# Substitutions in a minibinder against an alphaproteobacterial PAS domain

The binder covers a surface formed by short helices, loops and part of the sheet of a PAS domain-containing protein from Alphaproteobacteria. This surface mixes hydrophobic side chains with charged and polar ones. All structures and substitution effects described here are computed, not measured.

Target sequence: MIVTNRHTGADFRLPHADQVQVDTFPAESPVVALYRYWQSIVPEPGALPGRQHLDPLDIDTAAMPWMFFMDVLREADGTYDYLYRVVGTGNVALVGKDATGKRANDAFGRVHSAFVLGTFDQTVESAVPTFWIGGAPHERFGDIILHRALFPMAGDGRTVDMLLCIAVPWPVP

Starting binder sequence: GLSAEQFERLVENAFLIFEALFGPDRFPDATPEQKEAFAAEYREVILAFLAKLFEKGDPNDPEVQALKAKVRAVFDRYEALQ

The two are predicted to dock like this:
């Protein structure tokens, strides 16, 4: 996947995204809404929420087109892969492909998407939300800025088995 | 207010998310007929909930909350069959 840097015009194989804190986002960003929701379903201090705690009826509908979910696959060699369970229709349109049902390594390849896959790995290993601002991952969208967040989920409260994710263009189209 | 096209996309994404989290795969012992009945029933109640949410514009509205409870009751009933 090739992304063009909007400040330099250069193409790159990784999105240029900065890790930020949630307070960098505007208060009305769907990223902030989804973060607030994720916090609200934490079952007890120090634990991660699991998929059993998700109630889609409580998710801000403005976030839904831009959400995607991945199962974490822990490979025998100690590396991670990710299975896309759902990709919102806004993200499908933004990226130009629907990766639902595919492994991330098959859809993008480590060489082509090492930074993006690295952000997934970082979120799994740290077991805390990660927040990112940067260029869109697909050249057809040019200078679109993405607000991204990755939220770890764990059915047992501890071992991350799912990522709840959002990548929304800002301003929202 | 949402346009009709925006509402259709909202409904589509809600069903994608519901299918991923609470869909027939949560009920591995269900028969194909039970899975079809669940899919039809949850579609009906989710559409009613979203239509009311769009109409009222307030997720805390009592009618919206009542429909949310109906959606939850459908999921709970099918989960109890397992």
């Amino acid at each position: 996947m090739i992304v063009t840097n909007r400040h330099t015009g250069a193409d790159f194989r990784l999105p240029h995204a900065d890790q930020v804190q949630v307070d960098t986002f505007p208060a009305e960003s769907p990223v902030v809404a989804l973060y607030r929701y994720w916090q609200s379903i934490v079952p007890e201090p120090g634990a991660l929420p699991g998929r059993q705690h998700l109630d889609p009826l409580d998710i801000d509908t403005a976030a839904m087109p831009w959400m995607f979910f991945m199962d974490v696959l822990r490979e025998a060699d100690g590396t991670y892969d990710y299975l896309y369970r759902v990709v919102g229709t806004g993200n499908v349109a933004l990226v130009g492909k629907d990766a639902t049902g595919k492994r991330a390594n098959d859809a993008f390849g480590r060489v082509h998407s090492a930074f993006v896959l690295g952000t997934f790995d970082q979120t799994v290993e740290s077991a805390v939300p990660t927040f990112w601002i940067g260029g869109a991952p697909h050249e057809r969208f040019g200078d679109i800025i993405l607000h991204r967040a990755l939220f770890p989920m764990a059915g047992d409260g501890r071992t991350v088995d799912m990522l709840l994710c959002i990548a929304v263009p800002w301003p929202v189209p | 207010g949402l346009s009709a096209e925006q509402f259709e996309r909202l409904v589509e994404n809600a069903f994608l998310i519901f299918e991923a989290l609470f869909g027939p795969d949560r009920f591995p012992d269900a028969t194909p007929e039970q899975k079809e009945a669940f899919a039809a029933e949850y579609r009906e109640v989710i559409l009613a909930f979203l239509a009311k949410l769009f109409e009222k514009g307030d997720p805390n509205d009592p009618e919206v909350q009542a429909l949310k409870a109906k959606v939850r009751a459908v999921f709970d009933r099918y989960e109890a069959l397992q």

The 82-residue binder has three helices. Each design is made from and compared with the parent, meaning the best design up to that point.

## F18L and V71M

The paired substitutions F18L and V71M in the binder are predicted to weaken binding. In the parent, Phe18 (helix 1) rests on target Pro56 and Leu57, and Val71 (helix 3) also meets Leu57. The design yields no reliable pose. Reshaping two neighbors of that leucine may spoil the fit, but their effects cannot be separated.

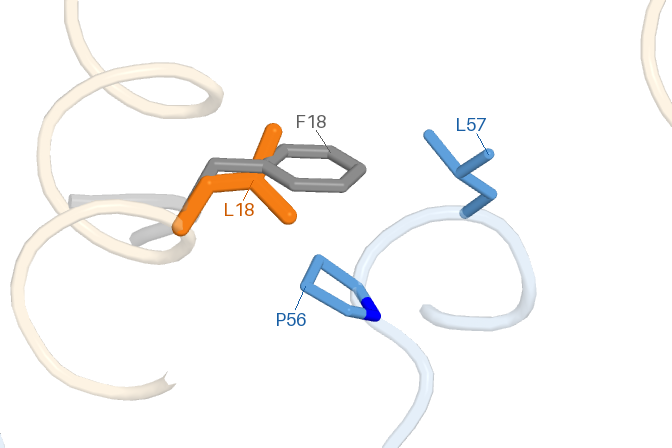
Binder F18L near target Pro56 and Leu57, with the old side chain gray, the new one orange and target residues blue. Only one of the repeated predictions is pictured each time, with dashes for its possible hydrogen bonds; a bond that most other predictions lack is treated as absent in the text.

## L21I and F49W

Modeling suggests that, upon L21I and F49W, the binder retains about the same affinity. Ile21 (helix 1) keeps the leucine's contacts with target Leu54, Pro56 and Phe69, though the backbone hydrogen bond to target Arg51 disappears. Trp49 (helix 2) lies against target Leu57, as Phe49 does. Preserved hydrophobic packing probably explains the tolerance, and the parent is unchanged.

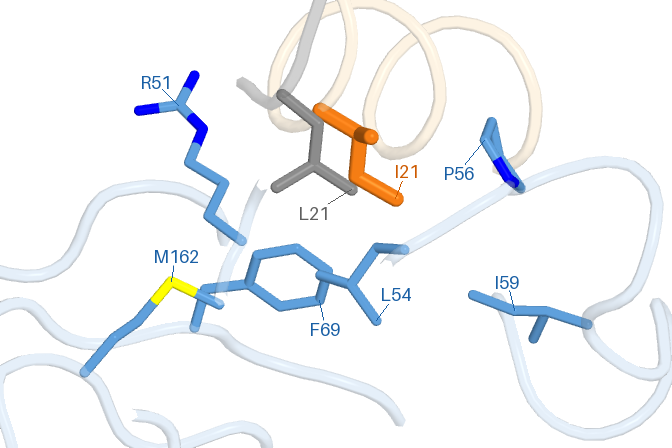
Binder L21I near target Arg51, Leu54, Pro56 and Phe69.

## F54K

Introducing F54K is expected to leave binding essentially intact. Neither phenylalanine nor lysine at this helix 2 position makes lasting contact with the target, which may be why the added charge matters little. The substitution is not kept.

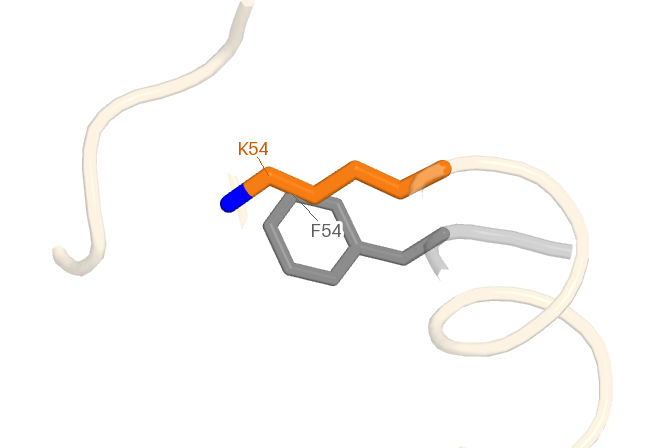
Binder F54K, with no target residue close enough to draw.

## F75K

The helix 3 substitution F75K is predicted to leave binding about as it is. Neither side chain engages the target consistently. Arg26, in a binder loop, gains a contact with target Arg51 without evident benefit, and the parent stays.

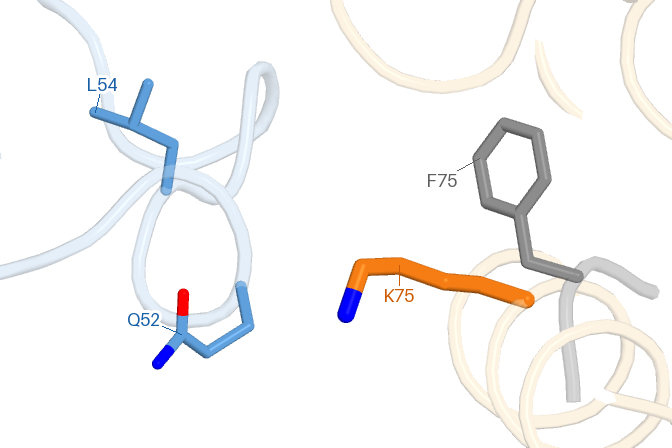
Binder F75K near target Gln52 and Leu54.

## R9F, F18M and F49E

Modeling suggests that, upon R9F, F18M and F49E, the binder loses much of its affinity. In the parent, Arg9 (helix 1) only grazes target Thr89, whereas Phe18 and Phe49 both pack against target Leu57. No dependable pose emerges. Replacing these rings with a flexible chain and a carboxylate plausibly disrupts the hydrophobic cluster, although no single substitution can be blamed.

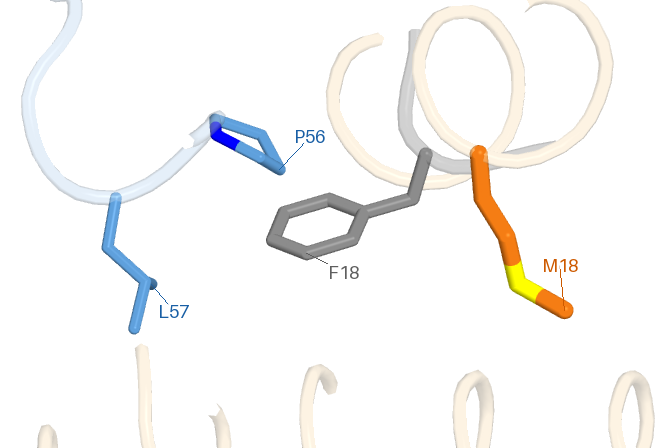
Binder F18M near target Pro56 and Leu57.

## R9L, N13K and L21E

Introducing R9L, N13K and L21E is expected to lower binding sharply. Binder Arg9 is peripheral, but Asn13 (helix 1) sits against target Met64, Pro65 and Thr89 and hydrogen-bonds to that threonine's side chain and backbone. Lysine is unlikely to reproduce this geometry, and Glu21 would bring charge to the hydrophobic patch around target Phe69. Either could contribute, but the pose is too uncertain to tell.

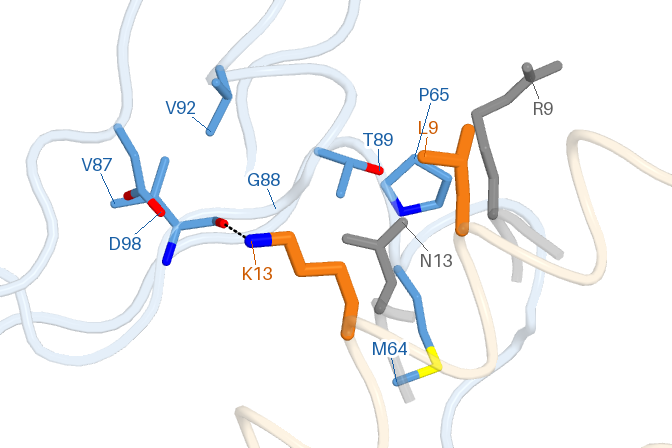
Binder N13K and R9L near target Met64, Pro65, Val87 and Thr89.

## E12K, N13H and L53F

The combined substitutions E12K, N13H and L53F are predicted to weaken binding greatly. In the parent, Glu12 (helix 1) and Asn13 both contact target Thr89, while Leu53 (helix 2) brushes target Thr61. Charge reversal and a bulkier ring beside Thr89 may disturb the hydrogen bonding there, though no trustworthy pose is available to show it.

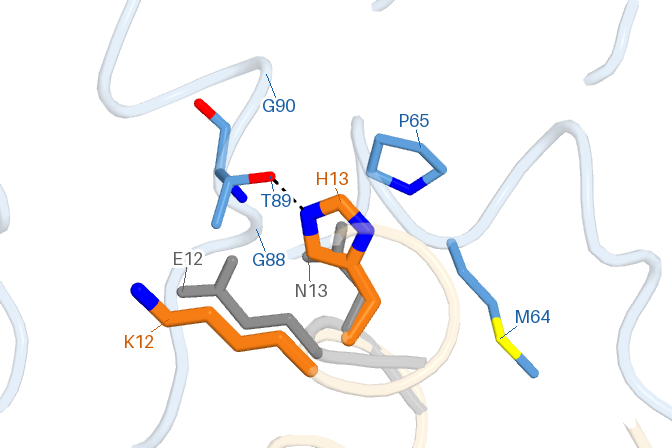
Binder N13H and E12K near target Met64, Pro65 and Thr89.

## N13H and L53G

Modeling suggests that, upon N13H and L53G, the binder loses affinity, and its placement is again uncertain. Histidine may fit target Thr89 less well than the compact asparagine amide does. Gly53 gives up only a marginal contact with target Thr61, but glycine can also destabilize a helix, so the cause remains open.

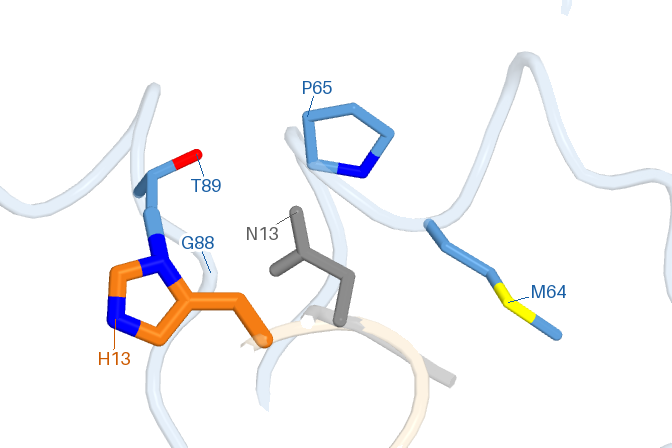
Binder N13H near target Met64, Pro65, Gly88 and Thr89.

## K68T

Introducing K68T is expected to lower binding. Binder Lys68 (helix 3) lays its aliphatic stem on target Leu57 and forms a salt bridge with target Asp58. Threonine is short and neutral, so it probably cannot fill both roles. The design has no well-defined pose.

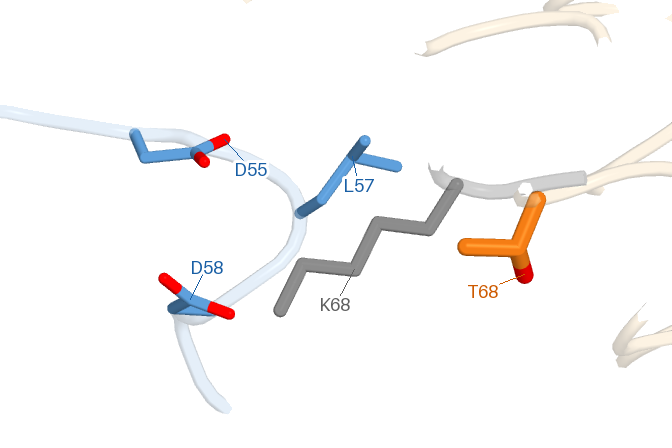
Binder K68T near target Asp55, Leu57 and Asp58.

## K68N

The single substitution K68N in the binder is predicted to weaken binding severely. Asparagine likewise lacks the reach and charge that suit lysine to target Leu57 and Asp58. Without a reliable pose, contacts cannot explain why it fares worse than threonine.

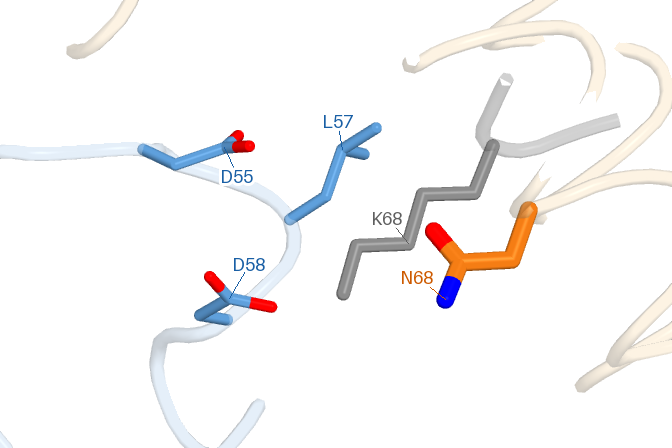
Binder K68N near target Asp55, Leu57 and Asp58.

## A20G and L50Y

Modeling suggests that, upon A20G and L50Y, the binder gains considerable affinity. Ala20 (helix 1) packs against target Val86 and makes a backbone hydrogen bond to target Arg51, whereas Gly20 only skims this area. Tyr50 (helix 2) reaches target Leu57, while Leu50 has no stable target contact.

Elsewhere, binder Leu21 exchanges target Pro56 for Met162, binder Phe22 gains target Arg51, and binder Ile17 loses target Met67. The ring may enclose Leu57 more fully while glycine lets helix 1 resettle, but neither substitution is tested alone. This design becomes the parent.

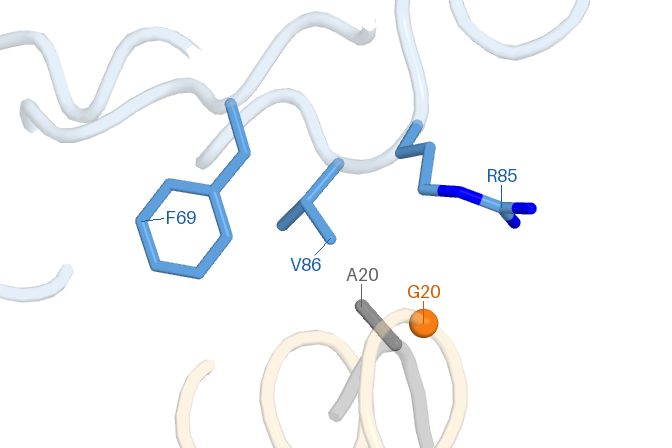
Binder A20G near target Phe69, Arg85 and Val86.

## Q6E, V45A and F75K

Introducing Q6E, V45A and F75K is expected to raise binding. These positions, in helices 1, 2 and 3 respectively, have no persistent target contact before or after, so the effect is presumably indirect. Binder Ala14 and Ile17 gain contacts with target Met64 and Met67, respectively, and the backbone of binder Leu21 hydrogen-bonds to target Arg51. Binder Glu12, Asn13 and Ile17 lose contacts with target Thr89, Pro65 and Phe69, respectively.

F75K alone makes little difference in the earlier parent, and the source of this gain is unresolved. All three substitutions are carried forward.

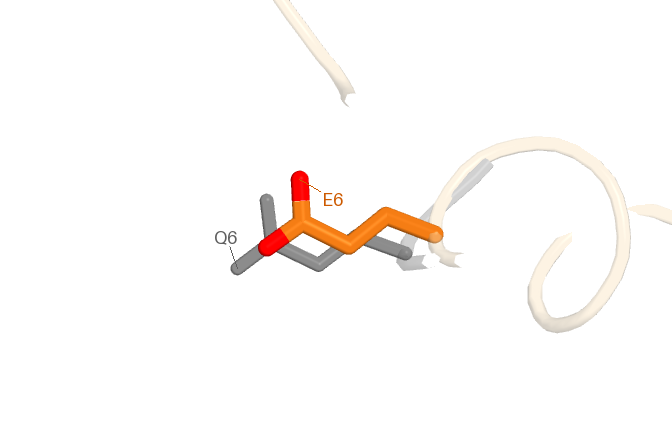
Binder Q6E, with no target residue within drawing range.

## Y42Q

The helix 2 substitution Y42Q is predicted to strengthen binding. Neither tyrosine nor glutamine makes steady contact with the target, so the contacts do not explain the gain. The design becomes the new parent.

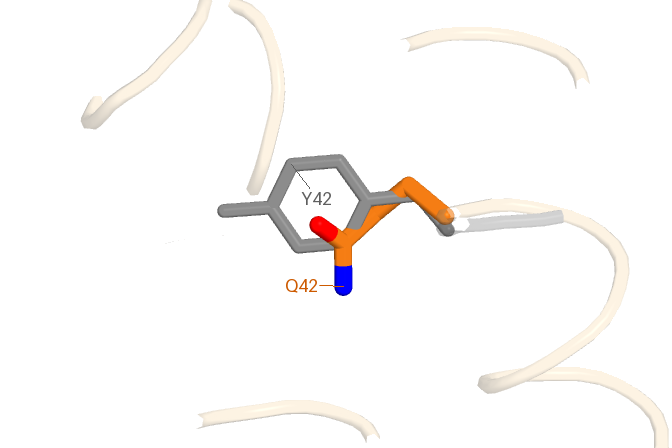
Binder Y42Q, with no target residue near enough to show.

## L16F, F22I and Y50F

Modeling suggests that, upon L16F, F22I and Y50F, the binder loses a great deal of affinity. Position 16 (helix 1) remains marginal, and Phe50 still contacts target Leu57. Ile22, however, loses the contact that Phe22 makes with target Arg51, whose flat guanidinium group can pair well with an aromatic ring. Binder Leu21 also leaves target Met162, and binder Arg26 loses its salt bridge with target Asp71. This edge of the interface appears to loosen, although a role for the missing tyrosine hydroxyl cannot be excluded.

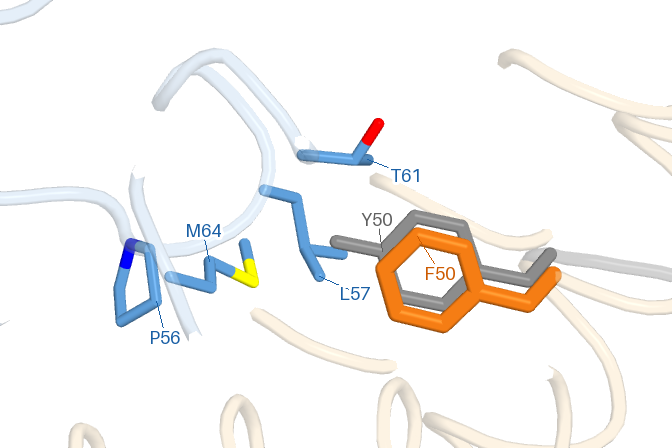
Binder Y50F near target Pro56, Leu57, Thr61 and Met64.

## G20A, K68W and V71Q

Introducing G20A, K68W and V71Q is expected to lower binding substantially. Ala20 packs against target Arg85 and Val86, with a backbone hydrogen bond to Arg85. Gln71 keeps the valine's contact with target Leu57 and hydrogen-bonds to target Asp55. Trp68 contacts target Asp55 and hydrogen-bonds to Asp58, but forfeits the lysine's salt bridge and Leu57 contact. The new interactions apparently do not compensate. This fits the other Lys68 replacements, though the three effects are not separated.

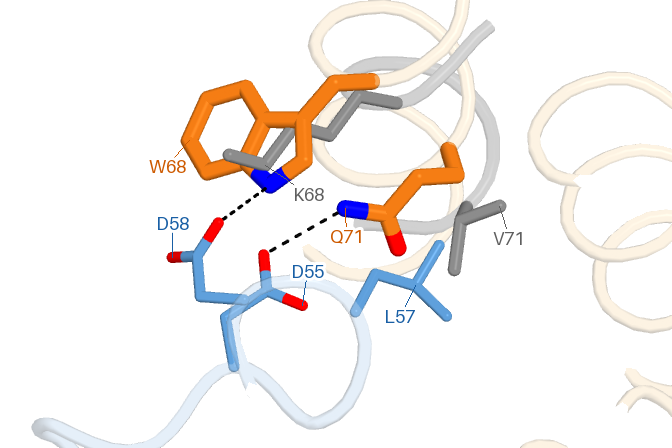
Binder K68W and V71Q near target Asp55, Leu57 and Asp58.

## F18L and L21V

The helix 1 substitutions F18L and L21V are predicted to weaken binding. Leu18 keeps target Pro56 but no longer reaches Leu57. Val21 contacts target Arg51, Leu54 and Phe69, but loses Pro56, Met162 and the backbone hydrogen bond to Arg51. The smaller side chains probably fill this surface less completely, and the parent is retained.

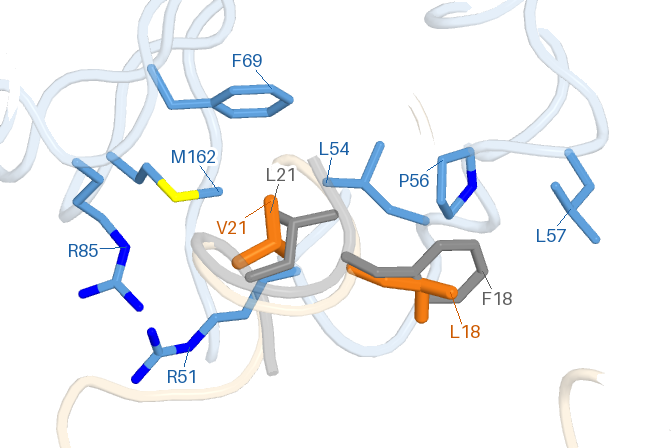
Binder L21V and F18L near target Arg51, Leu54, Pro56, Leu57, Phe69 and Met162.

## Final design and preferences of the target

The best design carries Q6E, A20G, Y42Q, V45A, L50Y and F75K. It is predicted to bind far better than the starting binder, with a confidently modeled interface.

Final binder sequence: GLSAEEFERLVENAFLIFEGLFGPDRFPDATPEQKEAFAAEQREAILAFYAKLFEKGDPNDPEVQALKAKVRAVKDRYEALQ

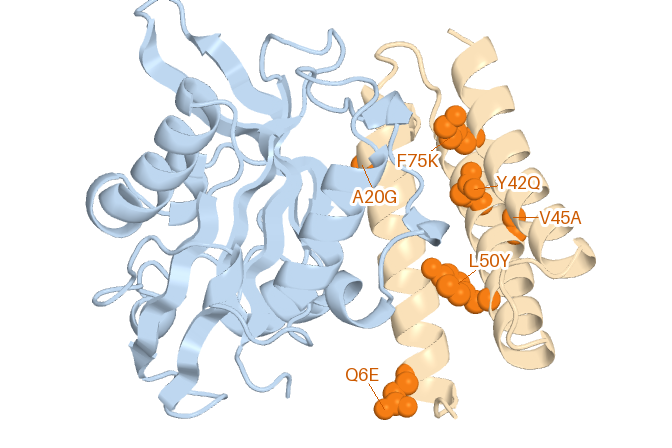
The final complex, with the target pale blue, the binder pale orange and side chains that differ from the start as orange spheres.

The predictions favor enclosing target Leu57 with aromatic residues at binder positions 18, 49 and 50, alongside Val71. Lysine at 68 is the best-supported requirement, covering Leu57 while pairing with target Asp58. Binder Arg72 adds a salt bridge to target Asp55, though it is never varied.

Along binder helix 1, the predictions favor Asn13 for hydrogen bonding to target Thr89, and leucine or isoleucine at 21 for target Leu54, Pro56 and Phe69. Binder Ile17, also untested, covers target Met64 and Met67. The favored arrangement includes Gly20 beside the target's sheet, Phe22 against target Arg51, and Arg26 paired with target Asp71.

The predictions argue against neutral replacements for binder Lys68. Less certainly, because these substitutions occur only in combinations, they disfavor non-aromatic residues at 18 or 22, lysine or histidine at 13, valine at 21, and acidic residues at 21 or 49.